The surface covered by this antibody Fv spans two helices and their adjoining loops, where hydrophobic side chains lie among charged ones. It belongs to 5-carboxymethyl-2-hydroxymuconate isomerase from Photobacterium. Nothing was measured: all structures and outcomes here were computed.

Target sequence: MPHLKLEFADPVAERVNVAALLEDLHQSLLTCGVFEPASVKSRAYPCHQWQVGEGGDAHNFIHLELALLSGRDNDCKRGLAERLMPLLEQHAASIDSLTIEIRDMESETYLKSKR

Starting Fv: VH: EVQLVESGGGLIQPGGSLRLSCVVSGFTFSDYLMSWIRQAPGKGLEWVSVIKDDDNTLYADSVKGRFTISRDSSQNTLYLQMNSLRAEDTAVYYCARIYFGLDAWGQGTLVTVSS VL: DIQMTQSPSPLSASVGDRVTITCQASQDIFSFFNWYQQKPGKAPKLLIHDATTLRAGVPSRFSGSGSGTDFTFTISSLQPEDIATYYCQQSYWYLATFGGGTKVEIK

Computed backbone of the complex, before any changes:
């Protein structure tokens, strides 16, 4: 049940096609083999206020969080991060900070409607 | 240890039907995308089908409408129902798991379609 | 469909030679690209996934490089046990589109 969240400083959208980036990131998760494709959900959030280190709002960032149900080992999670980072780099080479975090969700407190 | 074992191949006349089976062990195969790949004698590898779940399957154009991929999670078995067989369907058929590439393959089962 | 064009085919080389195989995709597939080895009479074996990542247990003489549409597979010093056919494969879509294969022979 992976949830991909792409957070970015507002000016990034002037230099990066965020919709195309999100589509490629989503496609990457559909084909890696470890998720049911229908369960993959991706979204992007513009940040209207941001600060990046000592450069403040003169610098930009993109941060990707992939939240997935616990139970994958670190090799799988590292493989997912390594699969996604080239897409960030290819789409957004001009952005000051690009980061990815893979997070476990607690399976015992995760619920999904059975519709 | 991950293992995949194909069976059900044989000699069949054109227009006939066969069902291939692939018994898996060492992983919960319902958690992975599974695929059939074939190789005609002396030829390269050709993708045949991918199953994402029972309602979500993909086929190569050359087999669409004639072949059906399915699985039985209670028996850890992947199936390929092949109908209306043609001479060009003659090949070794492999089942494979998708996990950052086709990372596990069976040894294959030969299907020969000839008069 | 994404077509994969692989060259050369076939290839003859001596033990100890550096061997290079190339593969071109008909569209940008980023790094979603794999290399397989198939020895005579055996099932294919995944050597490299995502263009450059060696699978655990694969000898370090094997390497991959490239992204986008152009990909390269290298054996730094050919060994007798490396006699096989090598296949490239795109992994951008669920459908596994393969190159035509490169048969490597020892001369």
């Amino acid at each position: 049940m992976p949830h991909l969240k792409l957070e970015f400083a507002d000016p990034v959208a002037e230099r990066v096609n965020v919709a195309a980036l999100l589509e490629d990131l989503h496609q990457s998760l559909l084909t890696c083999g470890v998720f049911e494709p229908a369960s993959v959900k991706s979204r992007a959030y513009p940040c209207h206020q941001w600060q990046v280190g000592e450069g403040g709002d003169a610098h930009n960032f993109i941060h990707l969080e992939l939240a997935l149900l616990s139970g994958r080992d670190n090799d799988c999670k590292r493989g997912l991060a390594e699969r996604l980072m080239p897409l960030l780099e290819q789409h957004a080479a001009s952005i000051d900070s690009l980061t990815i975090e893979i997070r476990d969700m607690e399976s015992e407190t995760y619920l999904k409607s059975k519709r | 240890e991950v293992q995949l074992v194909e069976s059900g191949g044989g000699l069949i006349q054109p227009g006939g039907s066969l069902r291939l089976s692939c018994v898996v062990s060492g992983f919960t195969f319902s958690d992975y995308l599974m695929s059939w790949i074939r190789q005609a004698p002396g030829k390269g590898l050709e993708w045949v089908s991918v199953i994402k779940d029972d309602d979500n399957t993909l086929y190569a154009d050359s087999v669409k409408g004639r072949f059906t991929i399915s699985r039985d999670s209670s028996q850890n078995t992947l199936y390929l129902q092949m109908n209306s067989l043609r001479a060009e369907d003659t090949a070794v058929y492999y089942c494979a798991r998708i996990y950052f590439g086709l990372d596990a393959w069976g040894q294959g089962t030969l299907v020969t379609v000839s008069s | 469909d994404i077509q994969m064009t692989q060259s050369p085919s076939p290839l003859s080389a001596s033990v100890g030679d550096r061997v290079t195989i190339t593969c071109q995709a008909s569209q940008d597939i980023f790094s979603f690209f794999n290399w397989y080895q198939q020895k005579p009479g055996k099932a294919p074996k995944l050597l490299i996934h995502d263009a450059t990542t060696l699978r655990a247990g694969v000898p370090s003489r094997f390497s991959g490089s490239g992204s986008g549409t152009d990909f390269t597979f290298t054996i730094s010093s050919l060994q007798p046990e490396d006699i096989a056919t090598y296949y490239c494969q795109q992994s951008y879509w669920y459908l596994a589109t393969f190159g035509g294969g490169t048969k490597v022979e020892i001369k």

Residues are numbered sequentially along each chain. The parent sequence was the best design at each stage, beginning with this Fv, which had no reliable placement on the target.

## Mutant 1

Light-chain S31V+F32P+Y94R was predicted to be deleterious. Neither it nor the parent sequence docked convincingly, so no contact could explain the difference.

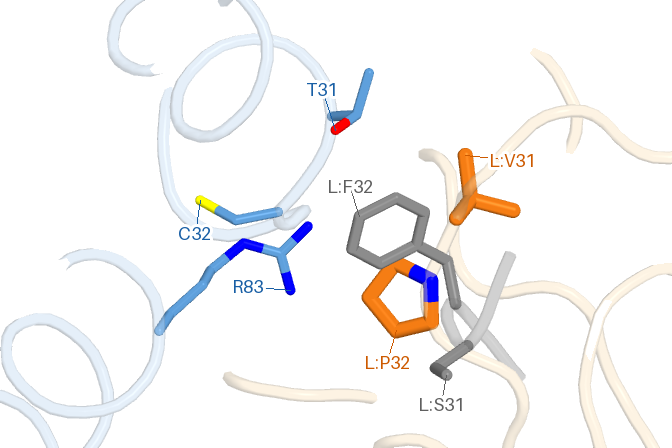
Light-chain F32P and S31V near target Thr31, Cys32 and Arg83, with the old binder overlaid on the new pose; old side chains are gray, new ones orange and target residues blue. Each close-up shows one of several predicted models, with close polar atoms joined by dashes; a bond that most other predictions lack is treated as absent in the text.

## Mutant 2

Heavy-chain Y99V with light-chain S91F decreased predicted affinity. Both changes removed a hydroxyl from a third hypervariable loop, but the binding mode remained too uncertain to interpret.

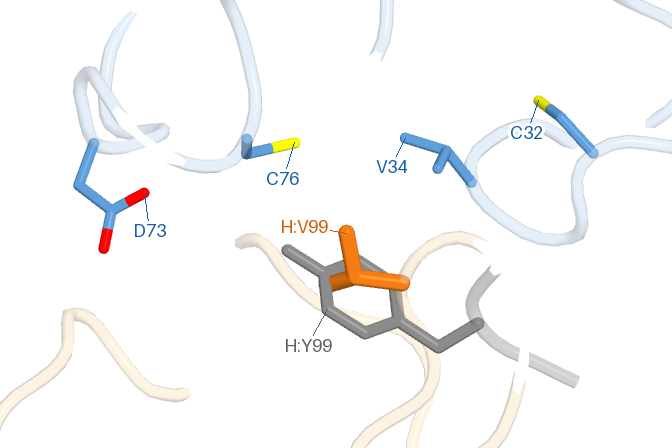
Heavy-chain Y99V near target Cys32, Val34, Asp73 and Cys76.

## Mutant 3

With heavy-chain I98L and light-chain F32H, the modelled interaction got weaker. Again there was no dependable complex to show why, and the starting Fv stayed the parent sequence.

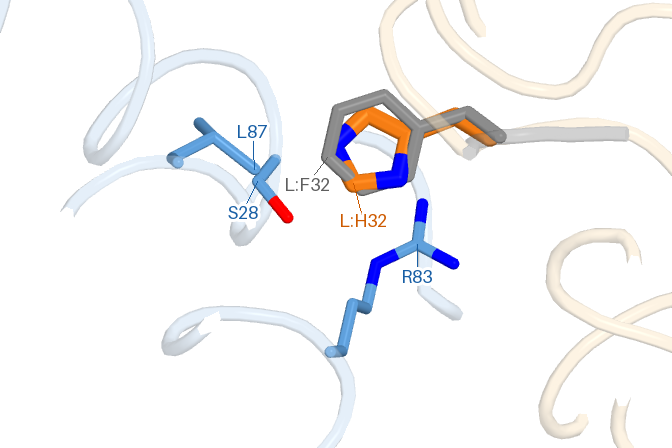
Light-chain F32H beside target Ser28, Arg83 and Leu87.

## Mutant 4

Heavy-chain Y99K with light-chain Y92K gave a predicted gain and became the parent sequence. A well-defined complex now emerged. Heavy-chain Lys99, in CDR-H3, lay against target Val34 and Cys76, while light-chain Lys92, in CDR-L3, hydrogen-bonded through its backbone to target Gln27. Lysine plausibly suited the heavy-chain site because its aliphatic stem could cover hydrophobic surface while its charge complemented nearby target Asp73 and Asp75. The two changes were not tested separately.

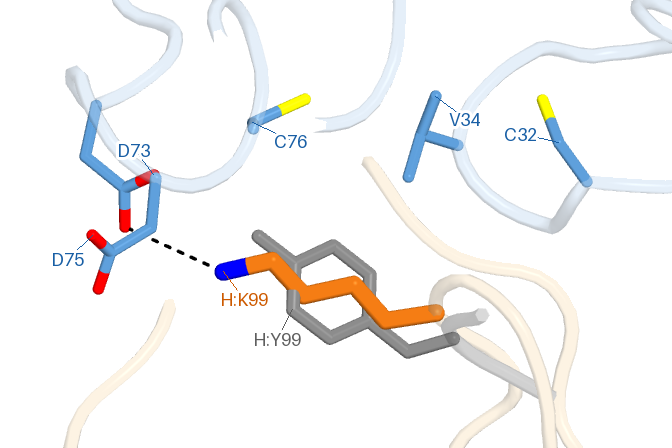
Heavy-chain Y99K among target Cys32, Val34, Asp73, Asp75 and Cys76.

## Mutant 5

Heavy-chain D31S with light-chain F32G+T53S was expected to be a much weaker binder. Heavy-chain Asp31 had formed a salt bridge with target Arg72, and light-chain Phe32 had covered target Ser28 and Leu87; light-chain Thr53 only grazed target Glu82. Removing a charge and an aromatic ring together may explain why the complex lost definition.

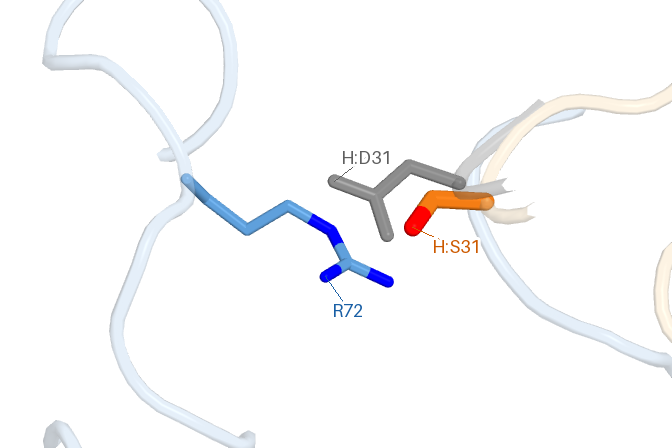
Heavy-chain D31S near target Arg72, overlaid on the parent pose.

## Mutant 6

Heavy-chain F100L with light-chain F32Q+Y94T brought a large predicted loss. Heavy-chain Phe100 had nestled among target Cys32, Val34, Gly79, Leu80 and Arg83, and light-chain Tyr94 had hydrogen-bonded to the target Leu30 backbone while contacting Thr31 and Pro37. Counting light-chain Phe32, three interface rings went at once, perhaps too much packing to give up, and the docking became uncertain.

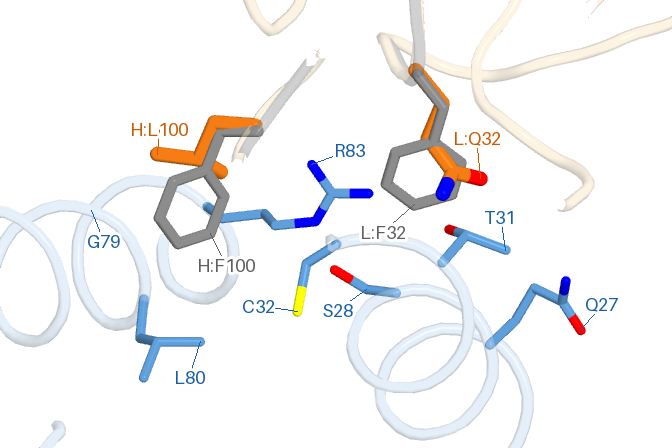
Heavy-chain F100L and light-chain F32Q on the parent pose, with target Gln27, Ser28, Thr31, Cys32, Gly79, Leu80 and Arg83.

## Mutant 7

Predicted affinity fell sharply with heavy-chain D31S+Y32A+F100D, and no reliable complex remained. The changes removed the charge paired with target Arg72 and the ring resting on target Val34. They also placed a carboxylate at a largely hydrophobic site, where shedding its water would probably be costly.

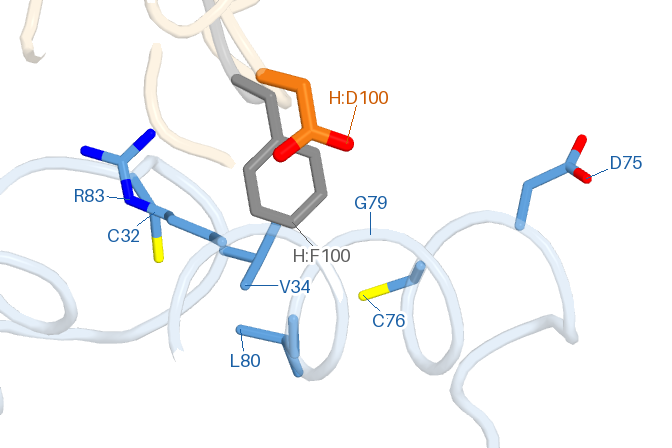
Heavy-chain F100D on the parent pose, near target Cys32, Val34, Cys76, Gly79, Leu80 and Arg83.

## Mutant 8

Heavy-chain Y32R+K99N+F100L with light-chain D50E was predicted to be strongly deleterious. All three heavy-chain residues had touched target Val34, and light-chain Asp50 had paired with target Arg83. Glutamate kept that charge but lengthened its reach. With the placement now uncertain, no single change could be blamed.

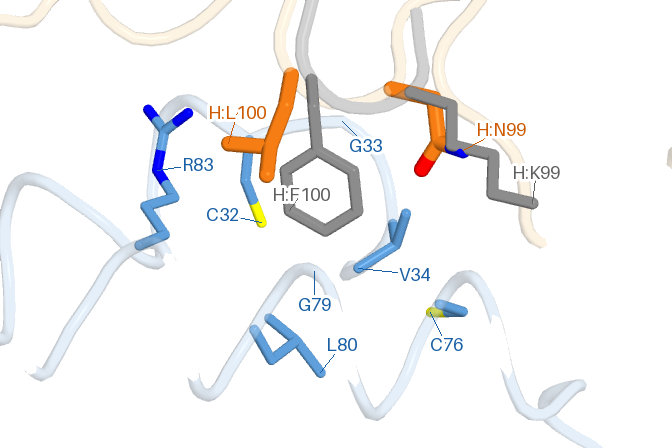
Heavy-chain F100L and K99N on the parent pose, around target Val34, Cys76, Leu80 and Arg83.

## Mutant 9

The modelled interaction became much weaker with heavy-chain L33H and light-chain W93E. Heavy-chain Leu33 had rested on target Gly33, their backbones hydrogen-bonded, and light-chain Trp93 had lain against target Gln27. Swapping that broad ring for a charge may have hurt, but the mutant gave no trustworthy structure to check.

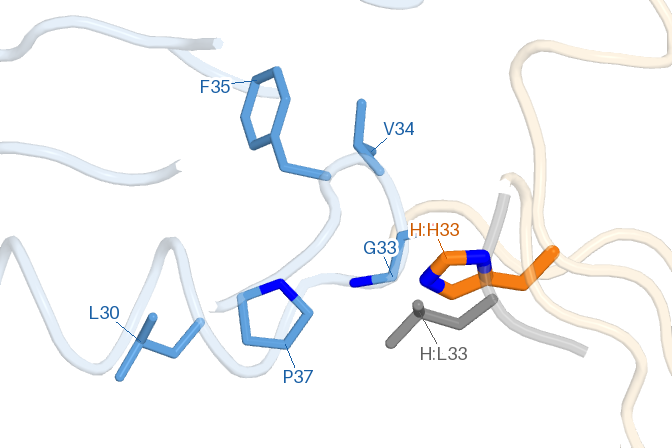
Heavy-chain L33H beside target Leu30, Gly33, Val34, Phe35 and Pro37.

## Mutant 10

Heavy-chain L33H+K52V+F100L with light-chain F30L produced a large predicted gain and became the parent sequence. Heavy-chain His33 kept the backbone bond to target Gly33, reached Pro37 and added a hydrogen bond to the Phe35 backbone, something a leucine side chain cannot do. Heavy-chain Val52 contacted target Pro37, as the lysine had.

Heavy-chain Leu100 retained the backbone bond to target Cys32, although its packing shrank to Gly79 and Leu80. Light-chain Leu30 stayed on target Asp24 and traded Gln90 for Leu87, a better hydrophobic match. Elsewhere, light-chain Thr53 settled against target Glu82, and the salt bridge to target Arg72 disappeared. Both L33H and F100L had appeared in mutants with predicted losses, so the accompanying changes evidently mattered.

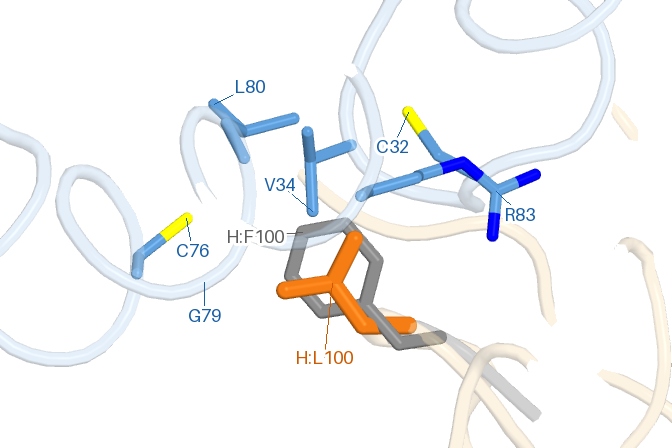
Heavy-chain F100L among target Cys32, Val34, Cys76, Gly79, Leu80 and Arg83.

## Mutant 11

Heavy-chain H33L+D54G+L100F with light-chain W93G lowered predicted affinity. Heavy-chain Leu33 lost the histidine's contacts with target Phe35 and Pro37, a plausible cost, even as heavy-chain Phe100 touched more of the target than leucine had. Heavy-chain position 54 made no lasting contact either way, and light-chain Trp93 had only brushed the surface. Heavy-chain Lys99 switched its salt bridge from target Asp73 to Asp75.

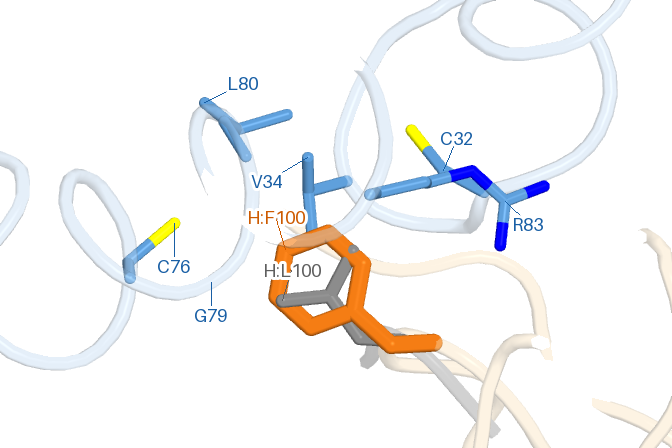
Heavy-chain L100F with target Cys32, Val34, Cys76, Gly79, Leu80 and Arg83.

## Mutant 12

Light-chain S31N+R55Q+Y94L was predicted to be neutral and was not kept. Light-chain Asn31 gained a hydrogen bond to the target Arg83 backbone, with no evident net benefit, and position 55 stayed clear of the interface. Light-chain Leu94 covered target Thr31 as tyrosine had, suggesting that the ring was dispensable.

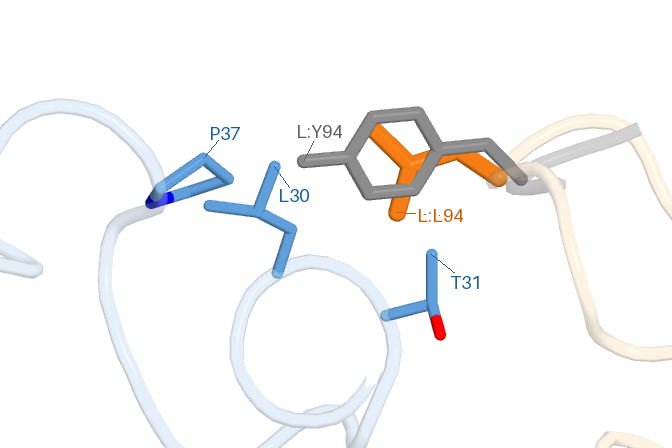
Light-chain Y94L near target Leu30, Thr31 and Pro37.

## Mutant 13

Heavy-chain H33Y+I98T with light-chain D50Y+Y94F was expected to be a far weaker binder, and it no longer docked reliably. Heavy-chain His33 and Ile98 had both fitted against target Gly33, where a larger ring and a shorter polar side chain may have fitted poorly. Light-chain D50Y also removed the charge paired with target Arg83, whereas Y94F was a conservative change next to target Thr31.

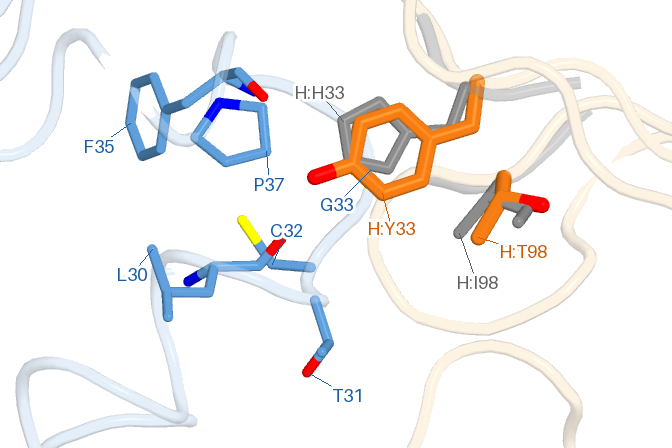
Heavy-chain H33Y and I98T on the parent pose, near target Cys32, Gly33, Phe35 and Pro37.

## Mutant 14

A predicted loss followed heavy-chain D31E with light-chain K92N+Y94S. Heavy-chain Glu31 only skimmed the target, including Arg72, and light-chain Asn92 preserved the backbone bond to target Gln27. The clearest difference was that light-chain Ser94 no longer packed against target Thr31, probably being too short.

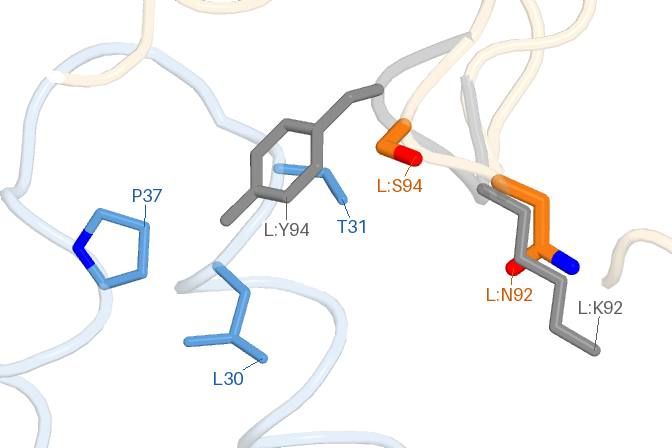
Light-chain K92N and Y94S, with target Leu30, Thr31 and Pro37.

## Mutant 15

Light-chain F32M+T53N+Y94L increased predicted affinity and was kept. Flexible light-chain Met32 stayed on target Ser28 and exchanged Gln27 and Leu87 for Arg83. Light-chain Asn53 added a hydrogen bond to the target Glu82 backbone, while light-chain Leu94 maintained the contact with target Thr31.

Light-chain His49, a framework residue, also gained a hydrogen bond to target Glu82. Heavy-chain Lys99 now paired with both target Asp73 and Asp75, and heavy-chain Asp31 again touched target Arg72. Since Y94L had been part of a neutral mutant, the other two changes seemed the likelier contributors.

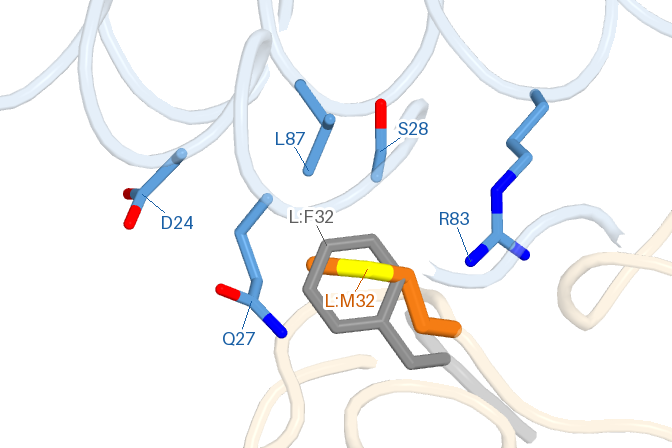
Light-chain F32M among target Asp24, Gln27, Ser28, Arg83 and Leu87.

## What the target favors

Mutant 15 was the best design, with a confidently modelled interface and a predicted affinity far above that of the starting Fv. It carried heavy-chain L33H+K52V+Y99K+F100L and light-chain F30L+F32M+T53N+Y92K+Y94L.

Final Fv: VH: EVQLVESGGGLIQPGGSLRLSCVVSGFTFSDYHMSWIRQAPGKGLEWVSVIVDDDNTLYADSVKGRFTISRDSSQNTLYLQMNSLRAEDTAVYYCARIKLGLDAWGQGTLVTVSS VL: DIQMTQSPSPLSASVGDRVTITCQASQDILSMFNWYQQKPGKAPKLLIHDATNLRAGVPSRFSGSGSGTDFTFTISSLQPEDIATYYCQQSKWLLATFGGGTKVEIK

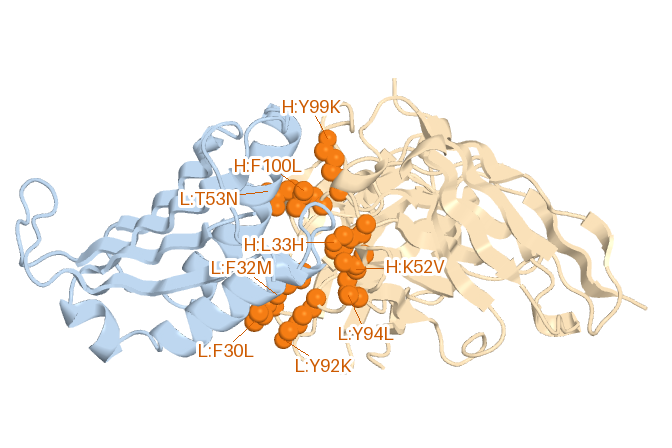
The final complex, with the target pale blue, the binder pale orange and side chains differing from the start as orange spheres.

The predictions favored gripping the backbone of the target loop from Cys32 to Phe35, using heavy-chain His33 and a hydrophobic residue at heavy-chain position 100 that also covered target Gly79 and Leu80. They favored complementary charges, with heavy-chain Lys99 at target Asp73 and Asp75 and light-chain Asp50 at target Arg83. Along the helices, they favored medium-sized hydrophobic side chains at light-chain positions 30, 32 and 94, and hydrogen-bonding ones at light-chain positions 49 and 53, facing target Glu82.

The predictions argued against an acid at heavy-chain position 100, tyrosine at heavy-chain position 33, replacing light-chain Asp50, and very small residues at light-chain positions 32 and 94. Every change was made in combination, so these preferences remain inferences.